Q: The target is thymidylate kinase from Candidatus Bipolaricaulota.

Target sequence: MEARVRETGVQRLPGGHASPEKPLFVVLEGPDASGKSTQLRLLSEELSRRNIPHITTREPGSTRVGRALRQLLLDPEQKIRPFTELLLMVADRHEHVEEVIRPALAAGKWVLCSRYTMSSLAYQGHGRGLDLNLIRELNRLATGGLEPDYVFLLDLPPQVAYQRTQMRDRFEGEGLTFFTQVRAGYLELIRNLPRGYLVDATASPEQVCREILARLPLSG

Starting binder sequence: MRLDEPIEREYELPDGVTAFVWVGTSGRIQIFLAAPRRRISRREALRLRREVLRRLKRELGIVPESPEDVLVWVQIPGKKGEFRPISLRERRRR

Folding the sequences together gives this model.
Amino acid sequence: MEARVRETGVQRLPGGHASPEKPLFVVLEGPDASGKSTQLRLLSEELSRRNIPHITTREPGSTRVGRALRQLLLDPEQKIRPFTELLLMVADRHEHVEEVIRPALAAGKWVLCSRYTMSSLAYQGHGRGLDLNLIRELNRLATGGLEPDYVFLLDLPPQVAYQRTQMRDRFEGEGLTFFTQVRAGYLELIRNLPRGYLVDATASPEQVCREILARLPLSG
Amino acid sequence: MRLDEPIEREYELPDGVTAFVWVGTSGRIQIFLAAPRRRISRREALRLRREVLRRLKRELGIVPESPEDVLVWVQIPGKKGEFRPISLRERRRR
Repeated sequence: MEARVRETGVQRLPGGHASPEKPLFVVLEGPDASGKSTQLRLLSEELSRRNIPHITTREPGSTRVGRALRQLLLDPEQKIRPFTELLLMVADRHEHVEEVIRPALAAGKWVLCSRYTMSSLAYQGHGRGLDLNLIRELNRLATGGLEPDYVFLLDLPPQVAYQRTQMRDRFEGEGLTFFTQVRAGYLELIRNLPRGYLVDATASPEQVCREILARLPLSG
Repeated sequence: MRLDEPIEREYELPDGVTAFVWVGTSGRIQIFLAAPRRRISRREALRLRREVLRRLKRELGIVPESPEDVLVWVQIPGKKGEFRPISLRERRRR
């Protein structure tokens, strides 16, 4: 006579909000002057009000290894070849996915992330002229195929992005032509992404946040 | 007014000024006025703003919902690709 294994299955009265148990990976893209950090803070405050477990994070520089890589990548004194720049970004991304993003998702936490795979396609691809298919392959290897559930592009005219920056790092010190190429790349990339949304970042921070929240699967 | 995509136009204006016009998906309008070899005064920028808005209305039916939805920028002379905003109103603090 064998002991009967009691099976609890998934059967519960579903009035207990089973849908919030799927953590989402949400990415904000755009130039630094687009207000991504402000939006992460505002979104985090809203998720906290709803008692939704989450983290905020960014690329590059959200791991111990990543912090060292960020210092090289953003240092205005560094001359870095475009392909080296790509490899450093991809190395940071791999560490970030393995140490931060996957563990948070596995723990049932939403991940709100400033920059991810699309940033490399926009900056190193469209901005620096590197081969987009190469960047896509490196991203797949670095991330193990982990894709965001939502991507929001905080869009600005390049002239506004350029004026708002203080040229504090290697990317912010680029001229208007570079920002224009990056933006054109972002627009093409977001248009071809089923879960990608274009948000007018010239609007107020509150309006931008409302636009983002309206696209997320949050109850009222 | 909401748009699916930003609208971008380039207008040739009097006296060698080119306007690069951006209408964001929220309906906000950015007007960048460039004249490579001269300064554009605030008075001229405000006049050109009106001309650009007239063209946007005539050609595309675009009308801003309020004056604060339109920002005007002028190129900084000698600084390729750099622009500064022009205030439409008196400064909020003196």

A: Every structure and binding effect here is a computer prediction, not a measurement.

Q: What do E82R and F83K do to the binder's affinity for the target?

A: They lower it, the prediction says. In the parent, loop residue E82 rests against the target's Y162, and F83, on a strand, against its Q159. The mutant has no reliable pose. Losing the ring or adding positive charge could be responsible.

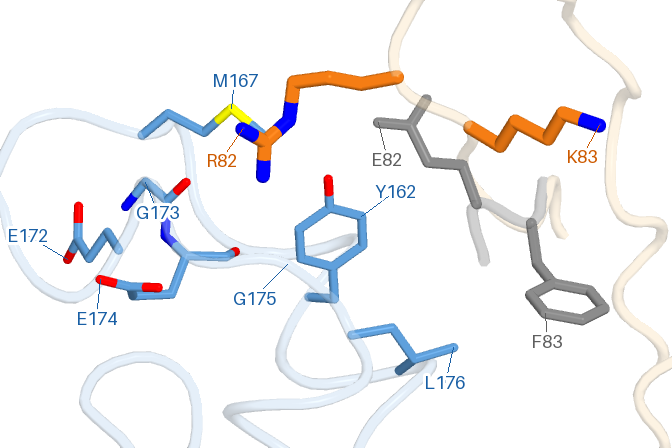
E82R and F83K are overlaid on the parent's pose near target Y162 and L176, with old side chains gray, new ones orange and target residues blue. In every panel, a dashed line is a polar contact in that particular model; some don't hold up in repeat predictions, and the text doesn't count them.

Q: Suppose E5R, T25S and G81A were introduced. What would happen to binding?

A: It would probably weaken sharply, and no dependable pose emerges. All lie in binder loops. E5 forms a salt bridge with target R191, which an arginine would be expected to repel. Serine also lacks a methyl group that may help T25 pack on target L198, while G81 only grazes the target.

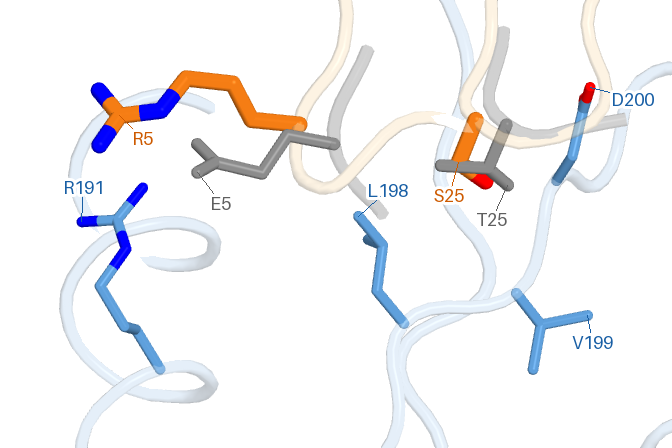
T25S and E5R are shown with target R191, L198 and D200.

Q: Is F20Q with E82L an upgrade?

A: Yes, a predicted upgrade, and this mutant becomes the parent. Strand residue F20 has no steady target contact, whereas Q20 hydrogen-bonds to target Q159. L82 keeps the packing on target Y162, and a nonpolar side chain may suit that ring better than glutamate. Either mutation could supply the gain.

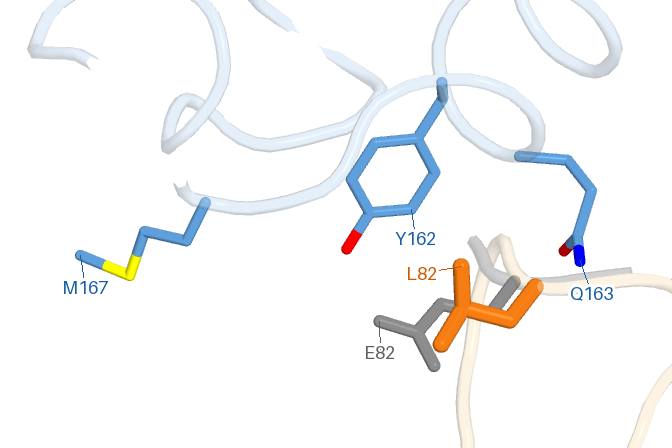
E82L is shown beside target Y162, Q163 and M167.

Q: Would the W22D, S26F mutant be preferred over the parent?

A: No, the parent is predicted to bind better. On its strand, D22 still touches target P157, as W22 does, and adds a salt bridge to target R183. In the loop, F26 keeps the backbone hydrogen bond to target D200 and reaches A203, Q207 and E211, but loses serine's side-chain bond to D200. Binder P6 also gains target L187. The additions apparently cannot repay the lost hydroxyl, the lost tryptophan ring, or both.

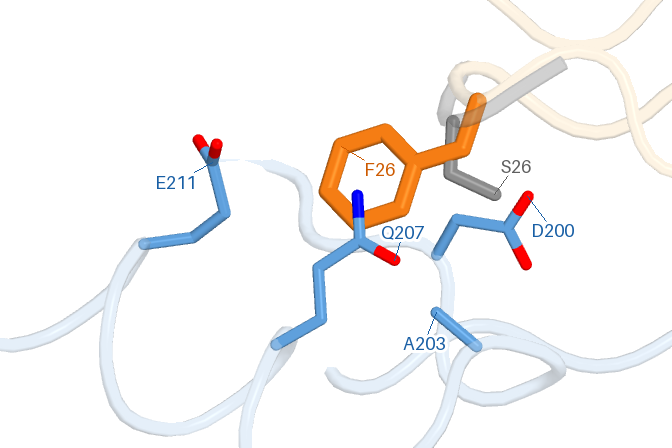
S26F is shown with target D200, A203, Q207 and E211.

Q: Assess whether R28L with F32N damages binding.

A: It does; predicted binding suffers badly, leaving no trustworthy pose. Along one binder strand, R28 hydrogen-bonds to the backbone of target T202 and packs on T202 and A203, while F32 covers target P157, Q159 and V160. Leucine's side chain cannot make that bond, and asparagine is small and polar for a largely nonpolar patch.

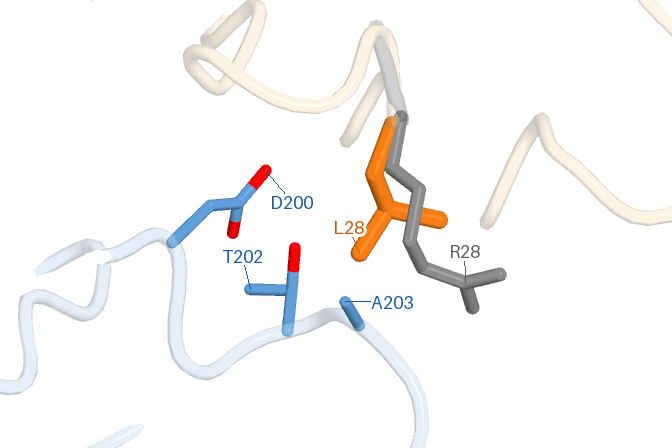
R28L is overlaid on the parent's pose near target D200, T202 and A203.

Q: If we introduced E8L and F32L, should we expect improvement?

A: No, expect a steep decline, with no convincing pose. E8L removes the charge that pairs the binder's first strand with target R183. Leucine keeps position 32 hydrophobic but lacks the flat ring, so shape may matter there too.

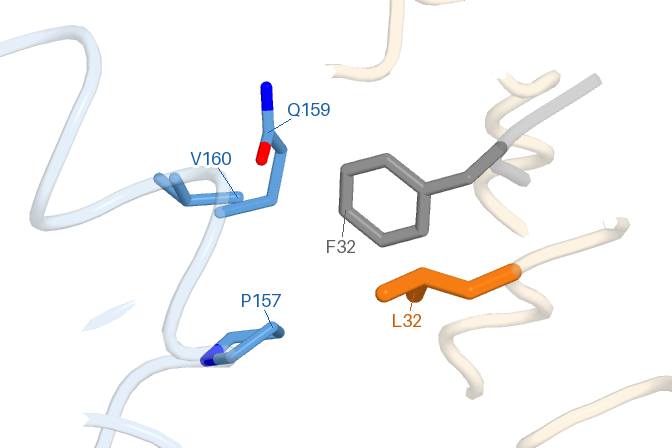
F32L is shown against target P157, Q159 and V160.

Q: What do Q30R and F32Y do to affinity?

A: They lower predicted affinity greatly, and the pose becomes uncertain. The binder's Q30 and F32 sit side by side on a strand, both against target P157. A longer, charged arginine or an added hydroxyl might not fit there, but their effects cannot be separated.

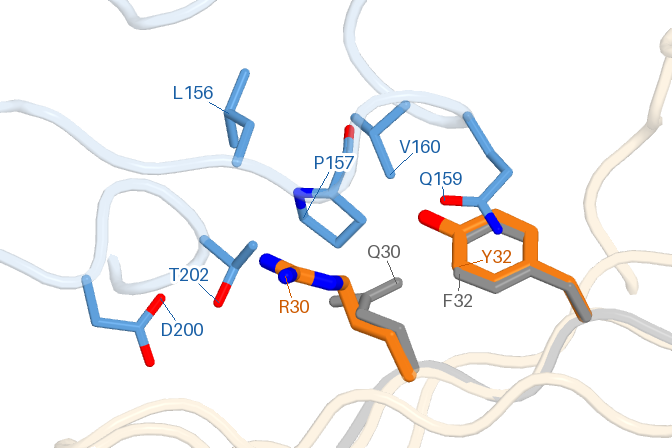
Q30R and F32Y are overlaid on the parent's pose around target P157, Q159 and V160.

Q: Suppose the binder carried E8K and G27E. What would happen?

A: Binding would probably weaken a great deal, and no pose is reliable. Lysine replaces E8's salt bridge partner for target R183 with a like charge. Strand residue G27 just brushes target D200, so glutamate there could add crowding and further repulsion.

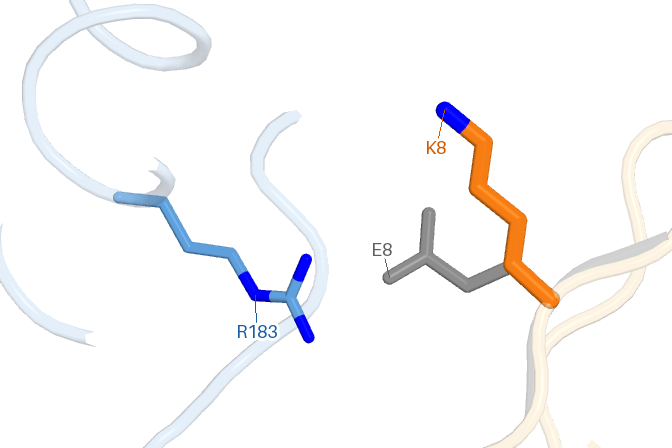
E8K is overlaid on the parent's pose beside target R183.

Q: Is G81L with F83Q an upgrade?

A: No, a predicted downgrade. G81 grazes target Y162 and L176, and L81 merely grazes Q163 instead. Q83 loses F83's packing on target Q159 and its backbone hydrogen bond to Q163. Binder L82 takes over that bond but leaves Y162, and R28 adds a bond to target T202. The loop seems to shift at the expense of its packing.

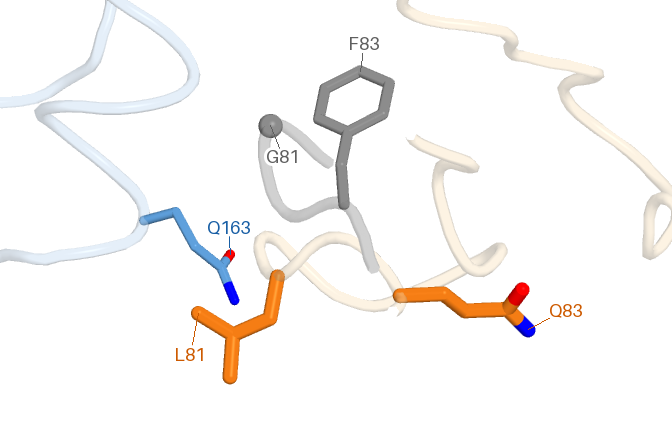
G81L and F83Q are shown near target Q163, with the parent overlaid on the mutant's pose.

Q: Would a mutant with R2F and W22L be preferred over the parent?

A: No, the parent is predicted to bind far better, and the mutant has no credible pose. R2F removes a salt bridge between the binder's N-terminal loop and target E211. W22L removes the ring lying on target P157, and aromatic rings often pack well on proline. Either loss could matter.

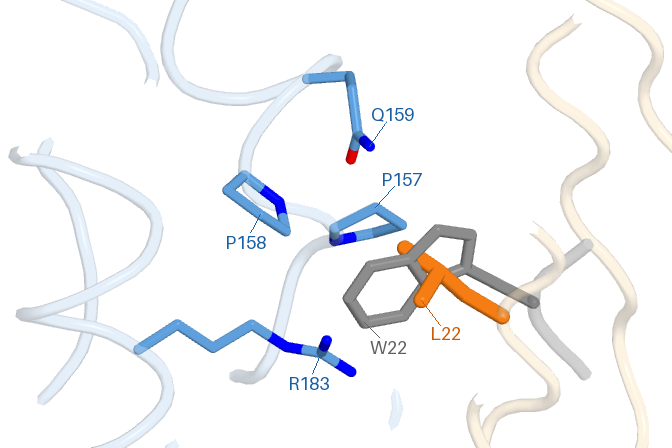
W22L is shown with target P157, P158, Q159 and R183.

Q: Assess whether Q20R with F83W damages binding.

A: It does; predicted binding suffers heavily. R20 only skims target Q159, losing Q20's hydrogen bond. Yet W83 keeps F83's packing on Q159 and backbone bond to target Q163, and binder R28 gains a bond to target T202. The contacts do not explain so large a drop.

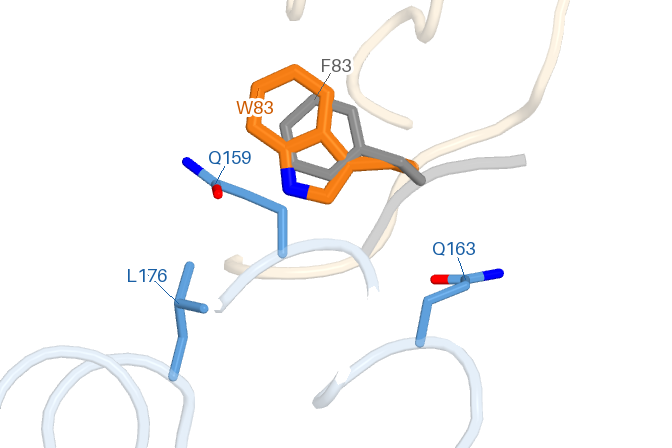
F83W is shown with target Q159, Q163 and L176.

Q: If we introduced E5W and W22Y, should we expect improvement?

A: Yes, improvement is expected, and this mutant becomes the parent. E5 by now hardly touches target R191, whereas W5 spreads over L187, I190, R191 and L198, plausibly burying nonpolar surface. Y22 keeps W22's contact with target P157, extends to P158, Q159 and R183, and hydrogen-bonds to Q159, while binder Q20 loses its own bond there. Both mutations broaden the packing, so neither gets sole credit.

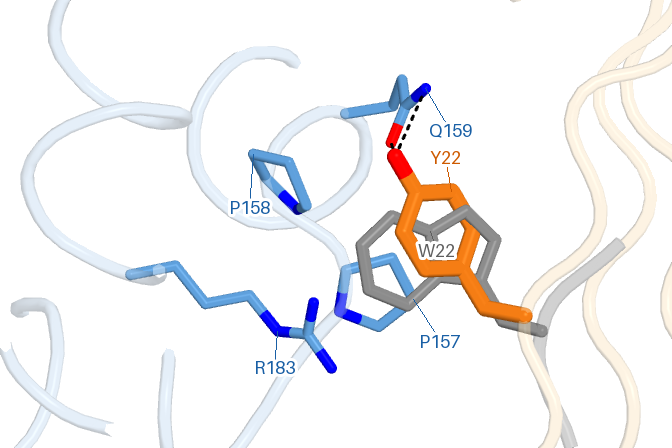
W22Y is shown against target P157, P158, Q159 and R183.

Q: What do P67V, D69A and K80E do to affinity?

A: They raise predicted affinity, making this the new parent. Loop position 67 and strand position 69 have no steady target contact before or after, and loop position 80 goes from none to a faint touch on target Y162. The contacts leave the gain unexplained; an effect on the binder's own fold or charge is possible.

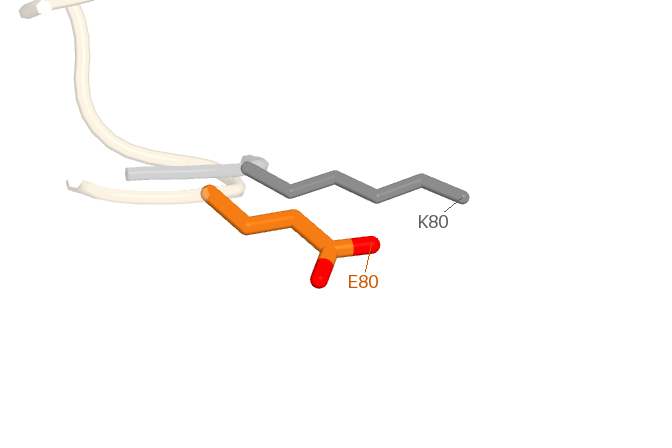
K80E is shown with no target residue close enough to be drawn.

Q: Suppose E8D, T18V and Q75E were introduced. What would happen to binding?

A: Probably little change at all, so the parent stays. D8 keeps E8's salt bridge with target R183, suggesting that charge matters more than length here. Strand positions 18 and 75 make no lasting target contact in either design.

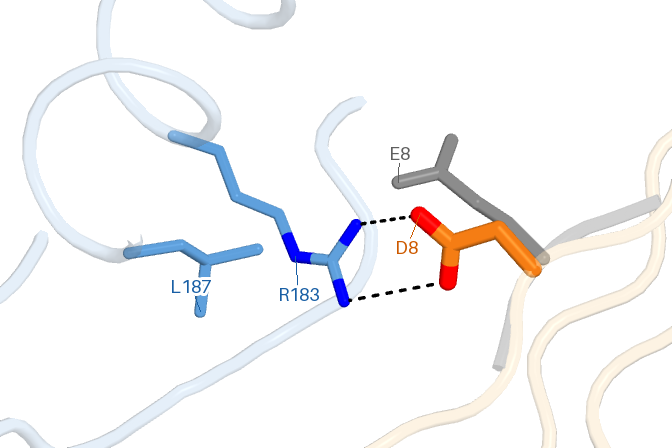
E8D is shown with target R183 and L187.

Q: Is R28K with F32L an upgrade?

A: No, a large predicted downgrade. K28 still touches target T202 but loses R28's bond to its backbone and the packing on A203. L32 keeps only target Q159, letting go of P157 and V160. Binder Q20 regains its bond to Q159, apparently too little to compensate. These conservative swaps seem to lack the reach and shape of the originals.

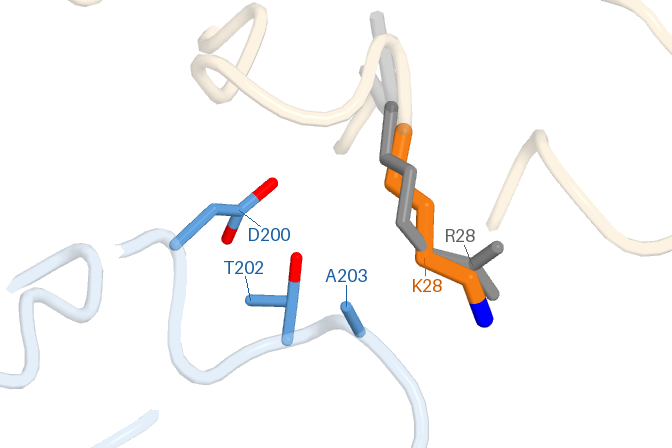
R28K is shown with target D200, T202 and A203.

Q: Which design is best overall?

A: The one carrying E5W, F20Q, W22Y, P67V, D69A, K80E and E82L. It is predicted to bind far better than the start, with a confidently modelled interface.

Its sequence: MRLDWPIEREYELPDGVTAQVYVGTSGRIQIFLAAPRRRISRREALRLRREVLRRLKRELGIVPESVEAVLVWVQIPGKEGLFRPISLRERRRR

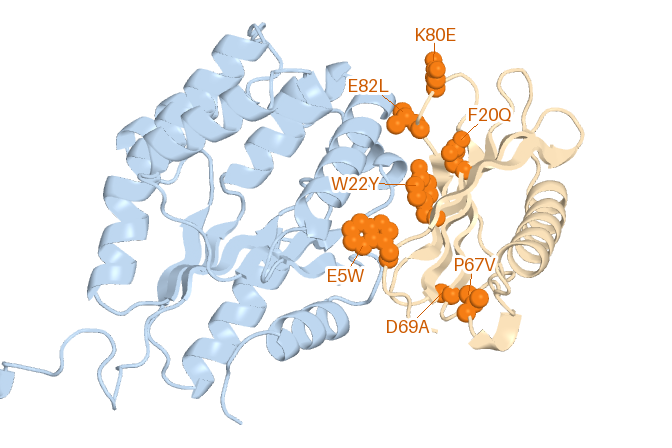
The whole final complex is shown with the target pale blue, the binder pale orange and side chains that differ from the start as orange spheres.

Q: What does this target want from a binder?

A: The predictions favor aromatic cover for the target's P157 to V160 stretch, from binder Y22, F32, W73 and F83, with Q30 alongside. They also favor a large hydrophobic side chain such as W5 over target L187, I190 and L198, with binder P6 and T25 also on L198, and a leucine at binder position 82 against target Y162, Q163 and Q166.

Around that packing, they favor an acid at binder position 8 for target R183, R2 for target E211, the S26 hydroxyl for target D200, and R28 for the backbone of target T202.

They argue against positive charges facing the target's arginines, and against losing the ring at binder position 22. Every mutant that replaces binder R28, F32 or F83 is predicted to bind worse, even with similar side chains. Since mutations always come in groups, these preferences for individual positions remain inferences.